# Reading a minibinder's interface with lysozyme

The binder covers a patch of lysozyme made mostly of loops, where charged side chains lie among two phenylalanines and stretches of exposed backbone. It is a helical miniprotein of 67 residues.

Target sequence: MPYHLLTQFKKPKRTVTRAFLHCSASNKPEHDNPNVIGKWHRERGFSSIGYHFVITKDGSVWTGRDIEFTPAAQQGNNRATIAICLTGLAEFSEAQFKSLRDLCHEINEEYESEITFHGHCEVSAKSCPVFDYRQVLNLSPDGRLNQRSA

Starting binder: NITEDDLVGRFDRFAASRPSRREFRRFIRRLRREARREGMSEAEFEEVADEIRRAYEFMLEHPELFQ

This is the structural model for those sequences.
């Protein structure tokens, strides 16, 4: 599947109630792209890359798995979710965090604030996404995205 | 017991082979038998199966996205 820069988030027809945040768990520059992740996921037997969006170190937002498909990202919790991955492990750029905020606010608006945002670690023993997503997104304790001031 | 998330995951792995419509119908029949055996109600199965059918039809309509 060719990977393209996201132009505008469009809500899928399927029900979505949660978005999950991930990291790729690699700081290697050659892993800073959706192609490598897609290769890993196809080698695992998935039909395509498991994440809907990949945010690379320069802040580019790439589309991955088509939004109409359930992701393959958080085992046991995939249905009714959107999956977003930032490339990296211990170091993430401010460009990535800006793009993550912009994307999550766009999603939140399309779902009329009826969607919650979560880290993979909320449903797994792993520390993924490693970065402080609650602080980056200014989330309420239940995962609601607070409105940006107008 | 088998969950709705398990059913969607099985479709994901099955879809990697780019199945024909005939293969997909057979897959749905097998999936229904297994779900019934595991205690899933017909109503629960049909809700998930409708999601799976929509995903399959989208894949057929947009083959360029699954190259």
């Amino acid at each position: 599947m060719p990977y393209h820069l996201l132009t505008q988030f469009k809500k899928p027809k399927r029900t979505v109630t949660r978005a999950f945040l991930h990291c790729s768990a690699s700081n290697k520059p050659e892993h800073d792209n959706p192609n490598v992740i897609g290769k890993w996921h196809r080698e695992r037997g998935f039909s395509s890359i498991g994440y809907h969006f990949v945010i690379t170190k320069d802040g580019s937002v790439w589309t991955g798995r088509d939004i109409e498909f359930t992701p393959a990202a958080q085992q046991g919790n995939n249905r009714a979710t959107i999956a977003i991955c930032l490339t990296g492990l211990a170091e993430f750029s401010e460009a990535q965090f800006k793009s993550l905020r912009d994307l999550c606010h766009e999603i939140n608006e399309e779902y009329e604030s009826e969607i919650t945002f979560h880290g993979h670690c909320e449903v797994s023993a792993k520390s993924c996404p490693v970065f402080d997503y609650r602080q980056v997104l200014n989330l309420s304790p239940d995962g609601r995205l607070n409105q940006r001031s107008a | 017991n088998i969950t709705e998330d398990d059913l969607v995951g099985r479709f994901d792995r099955f879809a990697a082979s780019r199945p024909s419509r005939r293969e997909f119908r057979r897959f749905i029949r097998r999936l229904r038998r297994e779900a019934r055996r595991e205690g899933m109600s017909e109503a629960e199965f049909e809700e998930v199966a409708d999601e799976i059918r929509r995903a399959y039809e989208f894949m057929l309509e947009h083959p360029e996205l699954f190259q």

Nothing here is measured: the structures are computed, and every verdict on binding is a prediction drawn from the modeled interface. Each round mutates the baseline, the best design so far, and is compared with it.

## Round 1: E51W

What happens when tryptophan replaces Glu51 in the binder's third helix?

Prediction: E51W is a far poorer predicted binder, and the baseline stands. Glu51 forms a salt bridge with the target's Arg79 and a hydrogen bond with its Thr70. The variant has no reliable pose, plausibly because a bulky, neutral ring cannot replace a carboxylate between these polar partners.

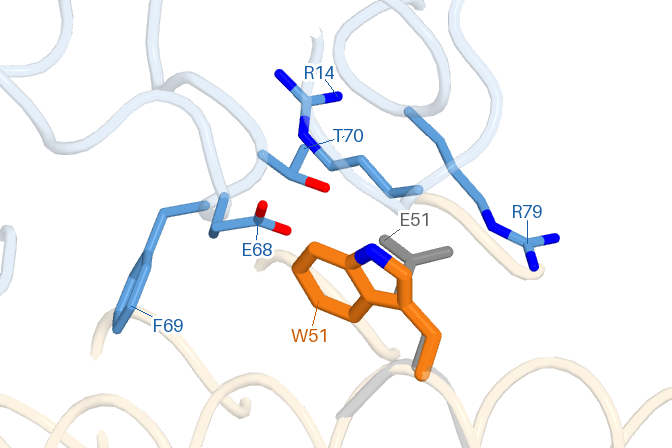
E51W laid onto the baseline pose near Thr70 and Arg79, with the old side chain gray, the new one orange and target residues blue. These views use one predicted model apiece and draw its polar contacts as dashes; the text counts only contacts that most of the models share.

## Round 2: R13D

How does the binder respond to a charge reversal in its first helix?

Prediction: With R13D, predicted binding is much weaker, and the mutation is dropped. Arg13 lies against the target's Phe46 and hydrogen-bonds to the backbone of its Arg44. Aspartate is shorter and cannot donate that bond, which may explain why the model no longer places the binder with confidence.

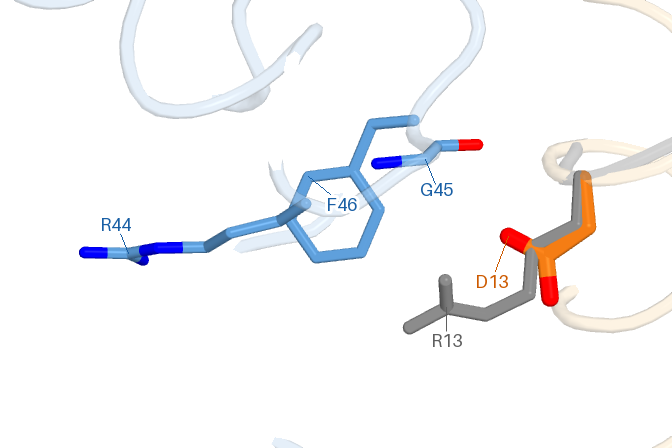
R13D laid onto the baseline pose beside the target's Arg44, Gly45 and Phe46.

## Round 3: V8L

What does one more carbon do at position 8 of the first helix?

Prediction: V8L makes predicted binding stronger and becomes the baseline. Val8 rests on the target's Thr70 and Arg79, whereas leucine here rests on Arg79 alone. The binder's Arg13 and Arg18 also lose their hydrogen bonds to the target backbone, so the contacts do not explain the gain. Leucine's greater preference for helices may contribute.

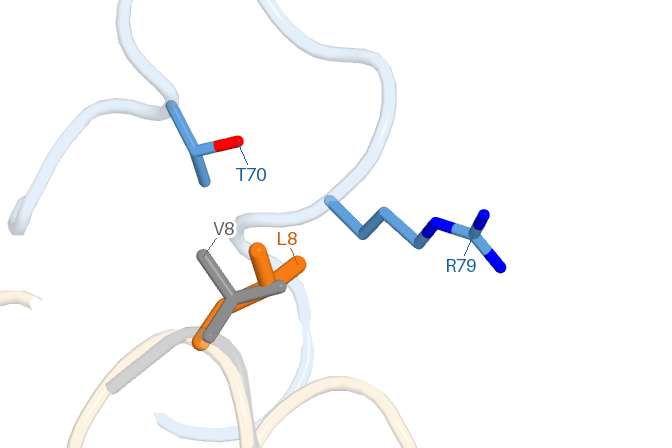
V8L with the target's Thr70 and Arg79.

## Round 4: E51Y

How does tyrosine fare in place of the binder's Glu51?

Prediction: Predicted binding is far weaker with E51Y, so glutamate stays. No dependable pose emerges. Tyrosine's hydroxyl could in principle hydrogen-bond to the target's Thr70, but it offers no negative charge to Arg79. Taken with tryptophan, this suggests that the site needs the charge, has little room for a ring, or both.

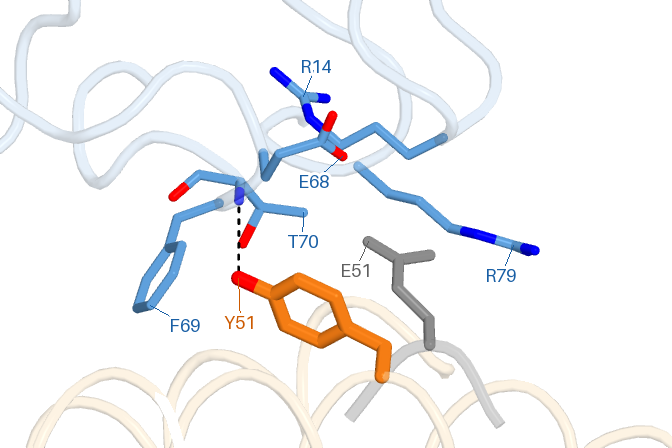
E51Y near the target's Arg14, Thr70 and Arg79.

## Round 5: R54A

What follows from trimming Arg54, in the binder's third helix, to alanine?

Prediction: R54A yields a much poorer predicted binder and is set aside. Arg54 only grazes the target's Lys13, yet without it the binder's placement becomes uncertain. So faint a contact does not account for the loss. The arginine might help support the binder's own fold.

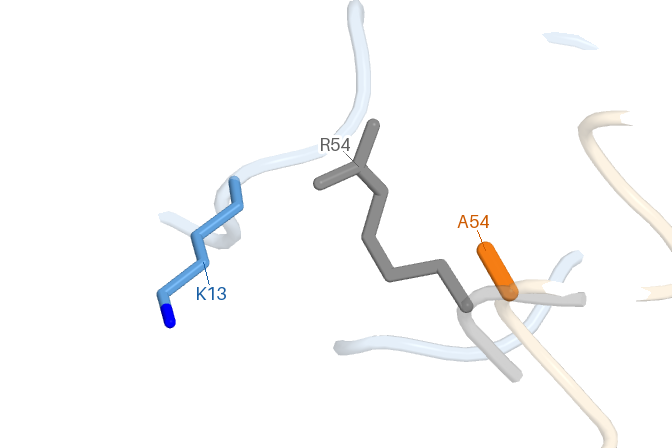
R54A beside the target's Lys13.

## Round 6: E51K/A55L/Q67S

What if two positions in the third helix change along with the binder's last residue?

Prediction: E51K/A55L/Q67S leaves predicted binding far weaker, and none of the three is kept. In the baseline, Glu51 pairs with the target's Arg79, Ala55 sits against its Phe69, and Gln67 brushes its Arg42. The variant lacks a credible pose. Lysine could repel Arg79 and leucine could crowd Phe69, but their effects cannot be separated.

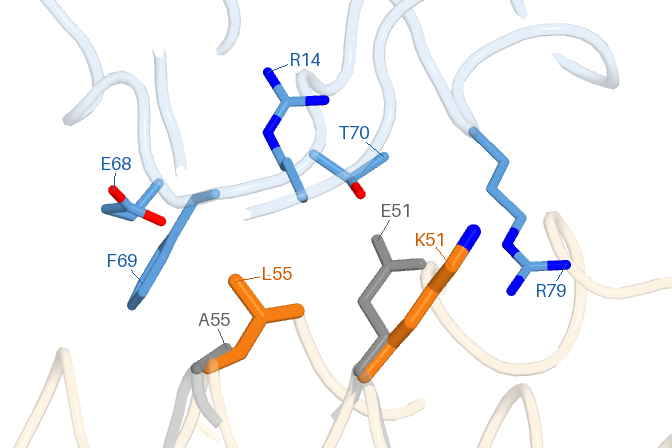
E51K and A55L laid onto the baseline pose near the target's Phe69, Thr70 and Arg79.

## Round 7: E47W

What does tryptophan do at position 47 of the third helix, on the interface's edge?

Prediction: E47W is a poorer predicted binder, leaving the baseline unchanged. Glu47 makes only glancing contact with the target's Arg79, and the variant cannot be positioned reliably. The contacts give no clear cause, though an acid can attract a nearby arginine without forming a salt bridge.

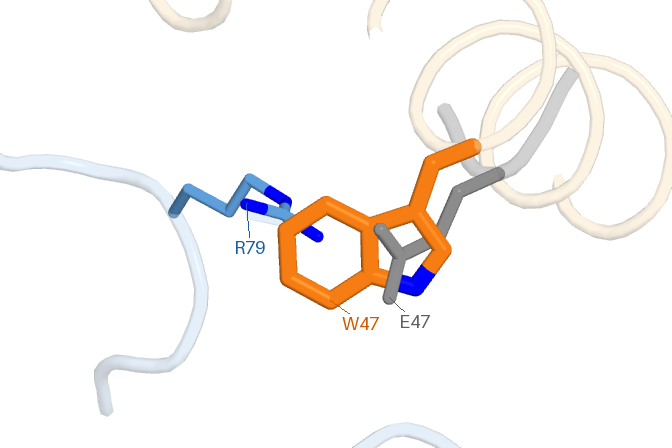
E47W beside the target's Arg79.

## Round 8: F58I

What comes of exchanging Phe58, in the binder's third helix, for isoleucine?

Prediction: Predicted binding is far stronger with F58I, which joins V8L in the baseline. Phe58 lies against the target's Asp66, Glu68 and Phe69, and isoleucine keeps the latter two. The binder's Phe11 now also reaches Phe69, while its Arg13 and Arg18 regain hydrogen bonds to the backbone of the target's Arg44 and Ser47, respectively. A smaller side chain that is still hydrophobic may let the whole binder settle more closely.

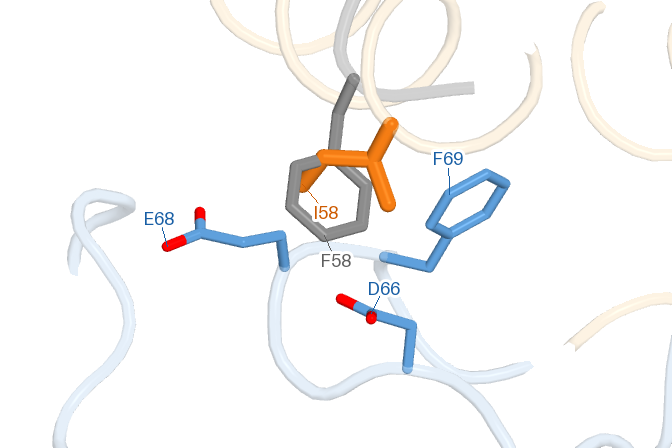
F58I with the target's Asp66, Glu68 and Phe69.

## Round 9: Q67F

How does phenylalanine behave at the tip of the binder's tail?

Prediction: Q67F gives weaker predicted binding and is not carried forward. In this baseline, Gln67 uses its backbone to hydrogen-bond to the target's Arg42. Phenylalanine merely skims the target's Pro2 and Arg42, and the binder's Phe11 loses contact with the target's Phe69. The ring may shift the tail without finding a pocket of its own.

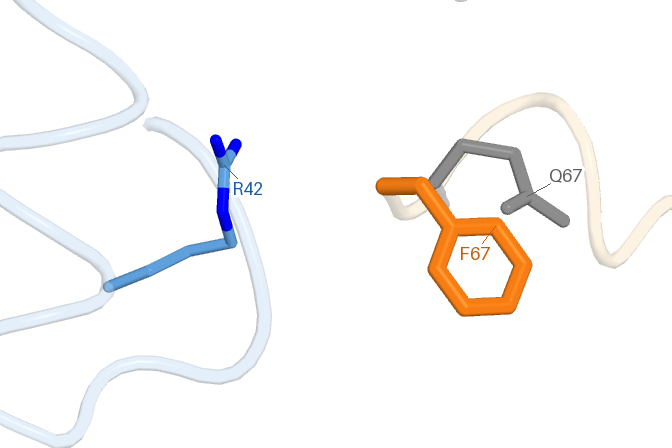
Q67F beside the target's Arg42.

## Round 10: I58E

What if the binder's position 58 carries a negative charge?

Prediction: I58E is a far poorer predicted binder, so isoleucine remains. Ile58 nestles against the target's Glu68 and Phe69, while the glutamate variant finds no convincing pose. It probably gives up hydrophobic packing and brings like charge toward the target's Asp66 and Glu68. Of the three residues tried here, the compact nonpolar one fares best.

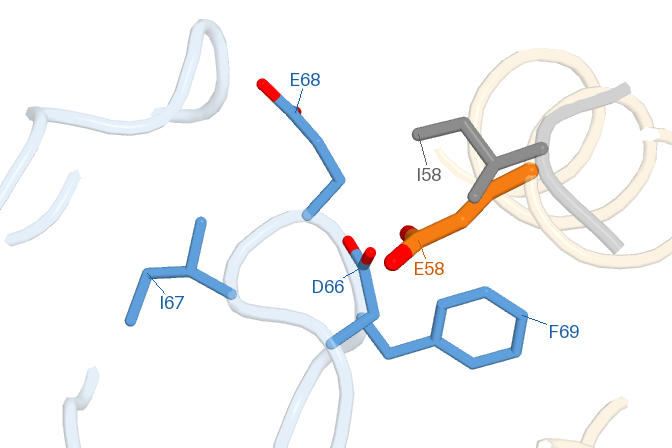
I58E laid onto the baseline pose near the target's Asp66, Glu68 and Phe69.

## Round 11: D12S/A15M/A55N

What happens when an aspartate and two alanines change across the first and third helices?

Prediction: Predicted binding becomes much weaker with D12S/A15M/A55N, and the set is discarded. The binder's Asp12 forms a salt bridge with the target's Arg65, hydrogen-bonds to the side chain and backbone of its Ser47, and lies against its Phe46. The binder's Ala15 lightly touches Ser47, and its Ala55 meets Phe69. The variant's pose is unresolved. Serine cannot sustain the salt bridge, but either enlarged side chain could also be responsible.

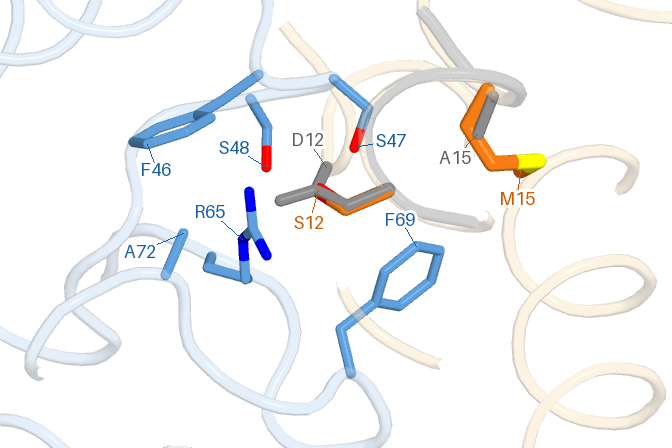
D12S and A15M laid onto the baseline pose near the target's Phe46, Ser47 and Arg65.

## Round 12: S17K/E44A/L60I

What is the effect of changing position 17 in the first helix with positions 44 and 60 in the third?

Prediction: S17K/E44A/L60I is a better predicted binder, and all three enter the baseline. None of these positions holds a steady contact with the target, before or after, and the binder's Ile58 loses its contact with the target's Phe69. The interface therefore offers no explanation. An effect on the binder's helices or overall charge is possible, but no single mutation can be credited.

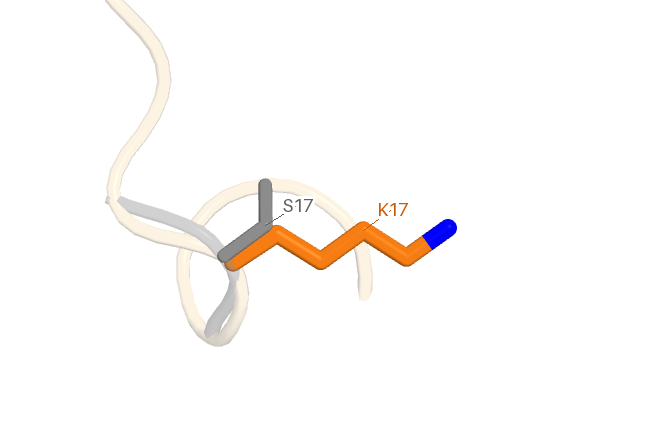
S17K, with no target residue close enough to be drawn.

## Round 13: D5H

How does histidine fare in place of Asp5, near the start of the binder's first helix?

Prediction: With D5H, predicted binding is far weaker, and the baseline holds. Asp5 hydrogen-bonds to the backbone of the target's Gly76, Asn78 and Arg79, and fits against Gly76 and Asn78. The variant has no trustworthy pose. A small carboxylate can accept several bonds from a loop's backbone at once, an arrangement a histidine ring is unlikely to reproduce.

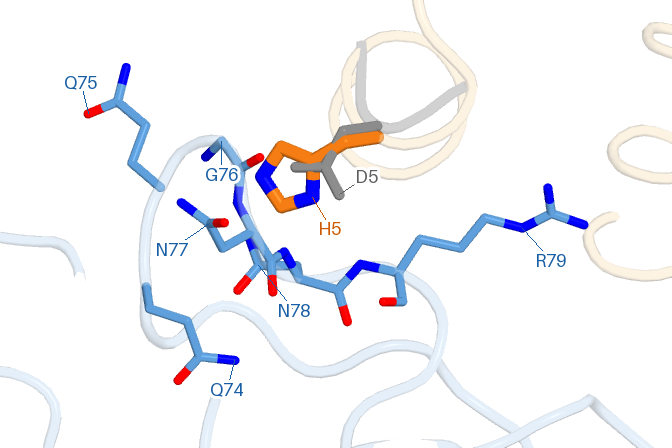
D5H laid onto the baseline pose by the target loop containing Gly76, Asn78 and Arg79.

## Round 14: A16E/E51P/Q67M

What results from combining glutamate in the first helix, proline in the third and methionine in the tail?

Prediction: A16E/E51P/Q67M makes a much poorer predicted binder and is passed over. In the baseline, Ala16 sits on the target's Ser47, and Gln67 grazes its Pro2 and Arg42. The binder's Glu51 bonds to the target's Thr70 and Arg79 and leans on its Arg14. The variant's placement is unreliable. Proline removes the carboxylate and may distort the helix, although the other mutations could contribute.

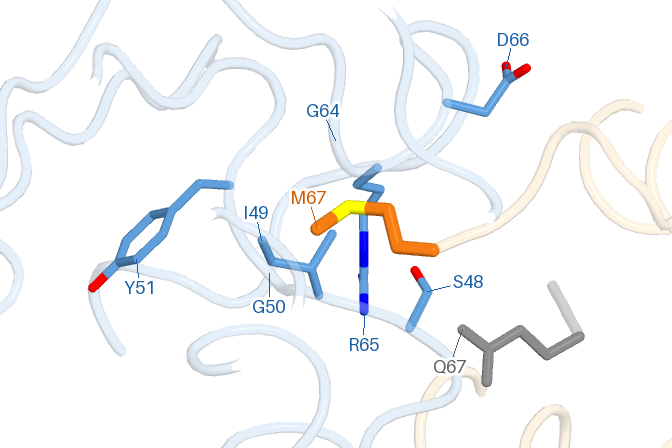
Q67M laid onto the baseline pose near the target's Ser48, Arg65 and Asp66.

## Round 15: R54W

What does a large aromatic side chain do at the binder's position 54?

Prediction: R54W leaves predicted binding much weaker, so arginine is retained. Arg54 now lies against the target's Lys13, and the tryptophan variant cannot be placed confidently. Since alanine also fares badly, bulk alone seems insufficient. Arginine's flexible reach or its charge may matter, but the contacts do not say which.

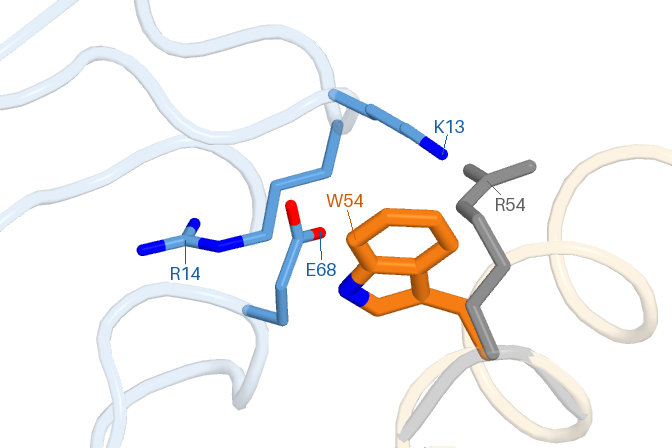
R54W laid onto the baseline pose near the target's Lys13, Arg14 and Glu68.

## Round 16: D5Q

How does glutamine compare with the binder's Asp5?

Prediction: Predicted binding is far weaker with D5Q, and aspartate stays. No firm pose replaces the one in which Asp5 bonds to the backbone of the target's Gly76, Asn78 and Arg79. Glutamine can form hydrogen bonds, but it is longer and neutral. Together with histidine, it suggests that this loop favors a short acid over polarity in general.

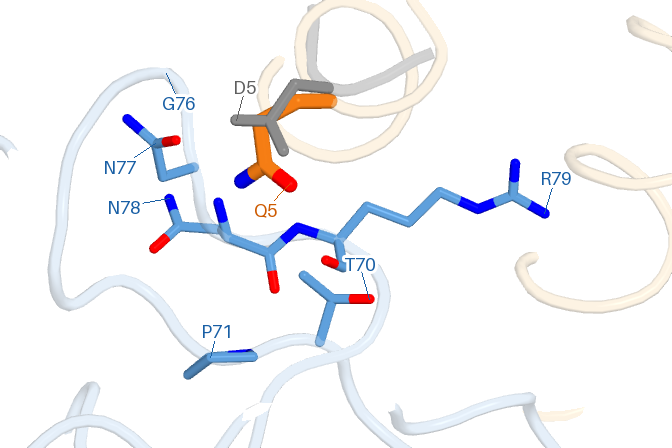
D5Q laid onto the baseline pose near the target's Gly76, Asn78 and Arg79.

## What this target wants from a binder

The best design comes from round 12 and carries V8L/S17K/E44A/F58I/L60I. It is a far better predicted binder than the starting design, with a confidently modeled interface.

Final binder: NITEDDLLGRFDRFAAKRPSRREFRRFIRRLRREARREGMSEAAFEEVADEIRRAYEIMIEHPELFQ

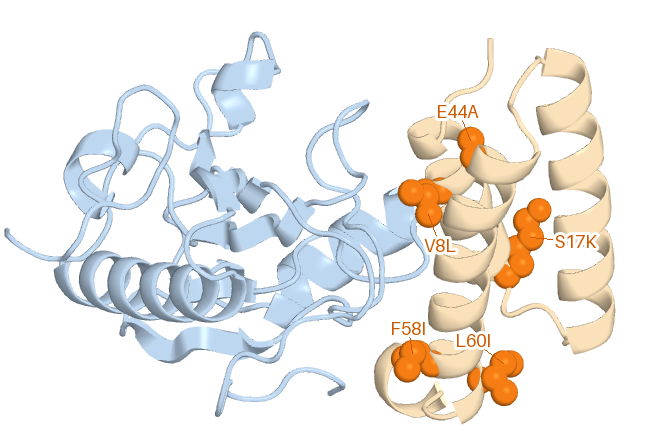
The final complex, with the target pale blue, the binder pale orange and side chains that differ from the start as orange spheres.

The predictions favor acids at the binder's polar anchors: Asp5 against the backbone of the target's Gly76 loop, and Glu51 against its Thr70 and Arg79. The binder's Glu4 and Asp12 add salt bridges to the target's Arg79 and Arg65, respectively, though neither is tested alone. Arginine is preferred at binder position 13, where it reaches the backbone of the target's Arg44, and at 54, beside its Lys13.

For packing, the predictions favor medium-sized aliphatic side chains. In the final model, the binder's Leu8 rests on the target's Thr70 and Arg79, and its Ile58 on the target's Asp66 and Glu68. The binder's Phe11, Ala55 and Phe66 gather around the target's Phe69.

The predictions weigh against replacing the acids at binder positions 5 and 51, shortening Arg54, putting an acid at 13 or 58, and introducing large aromatic rings at 47, 51, 54 or 67.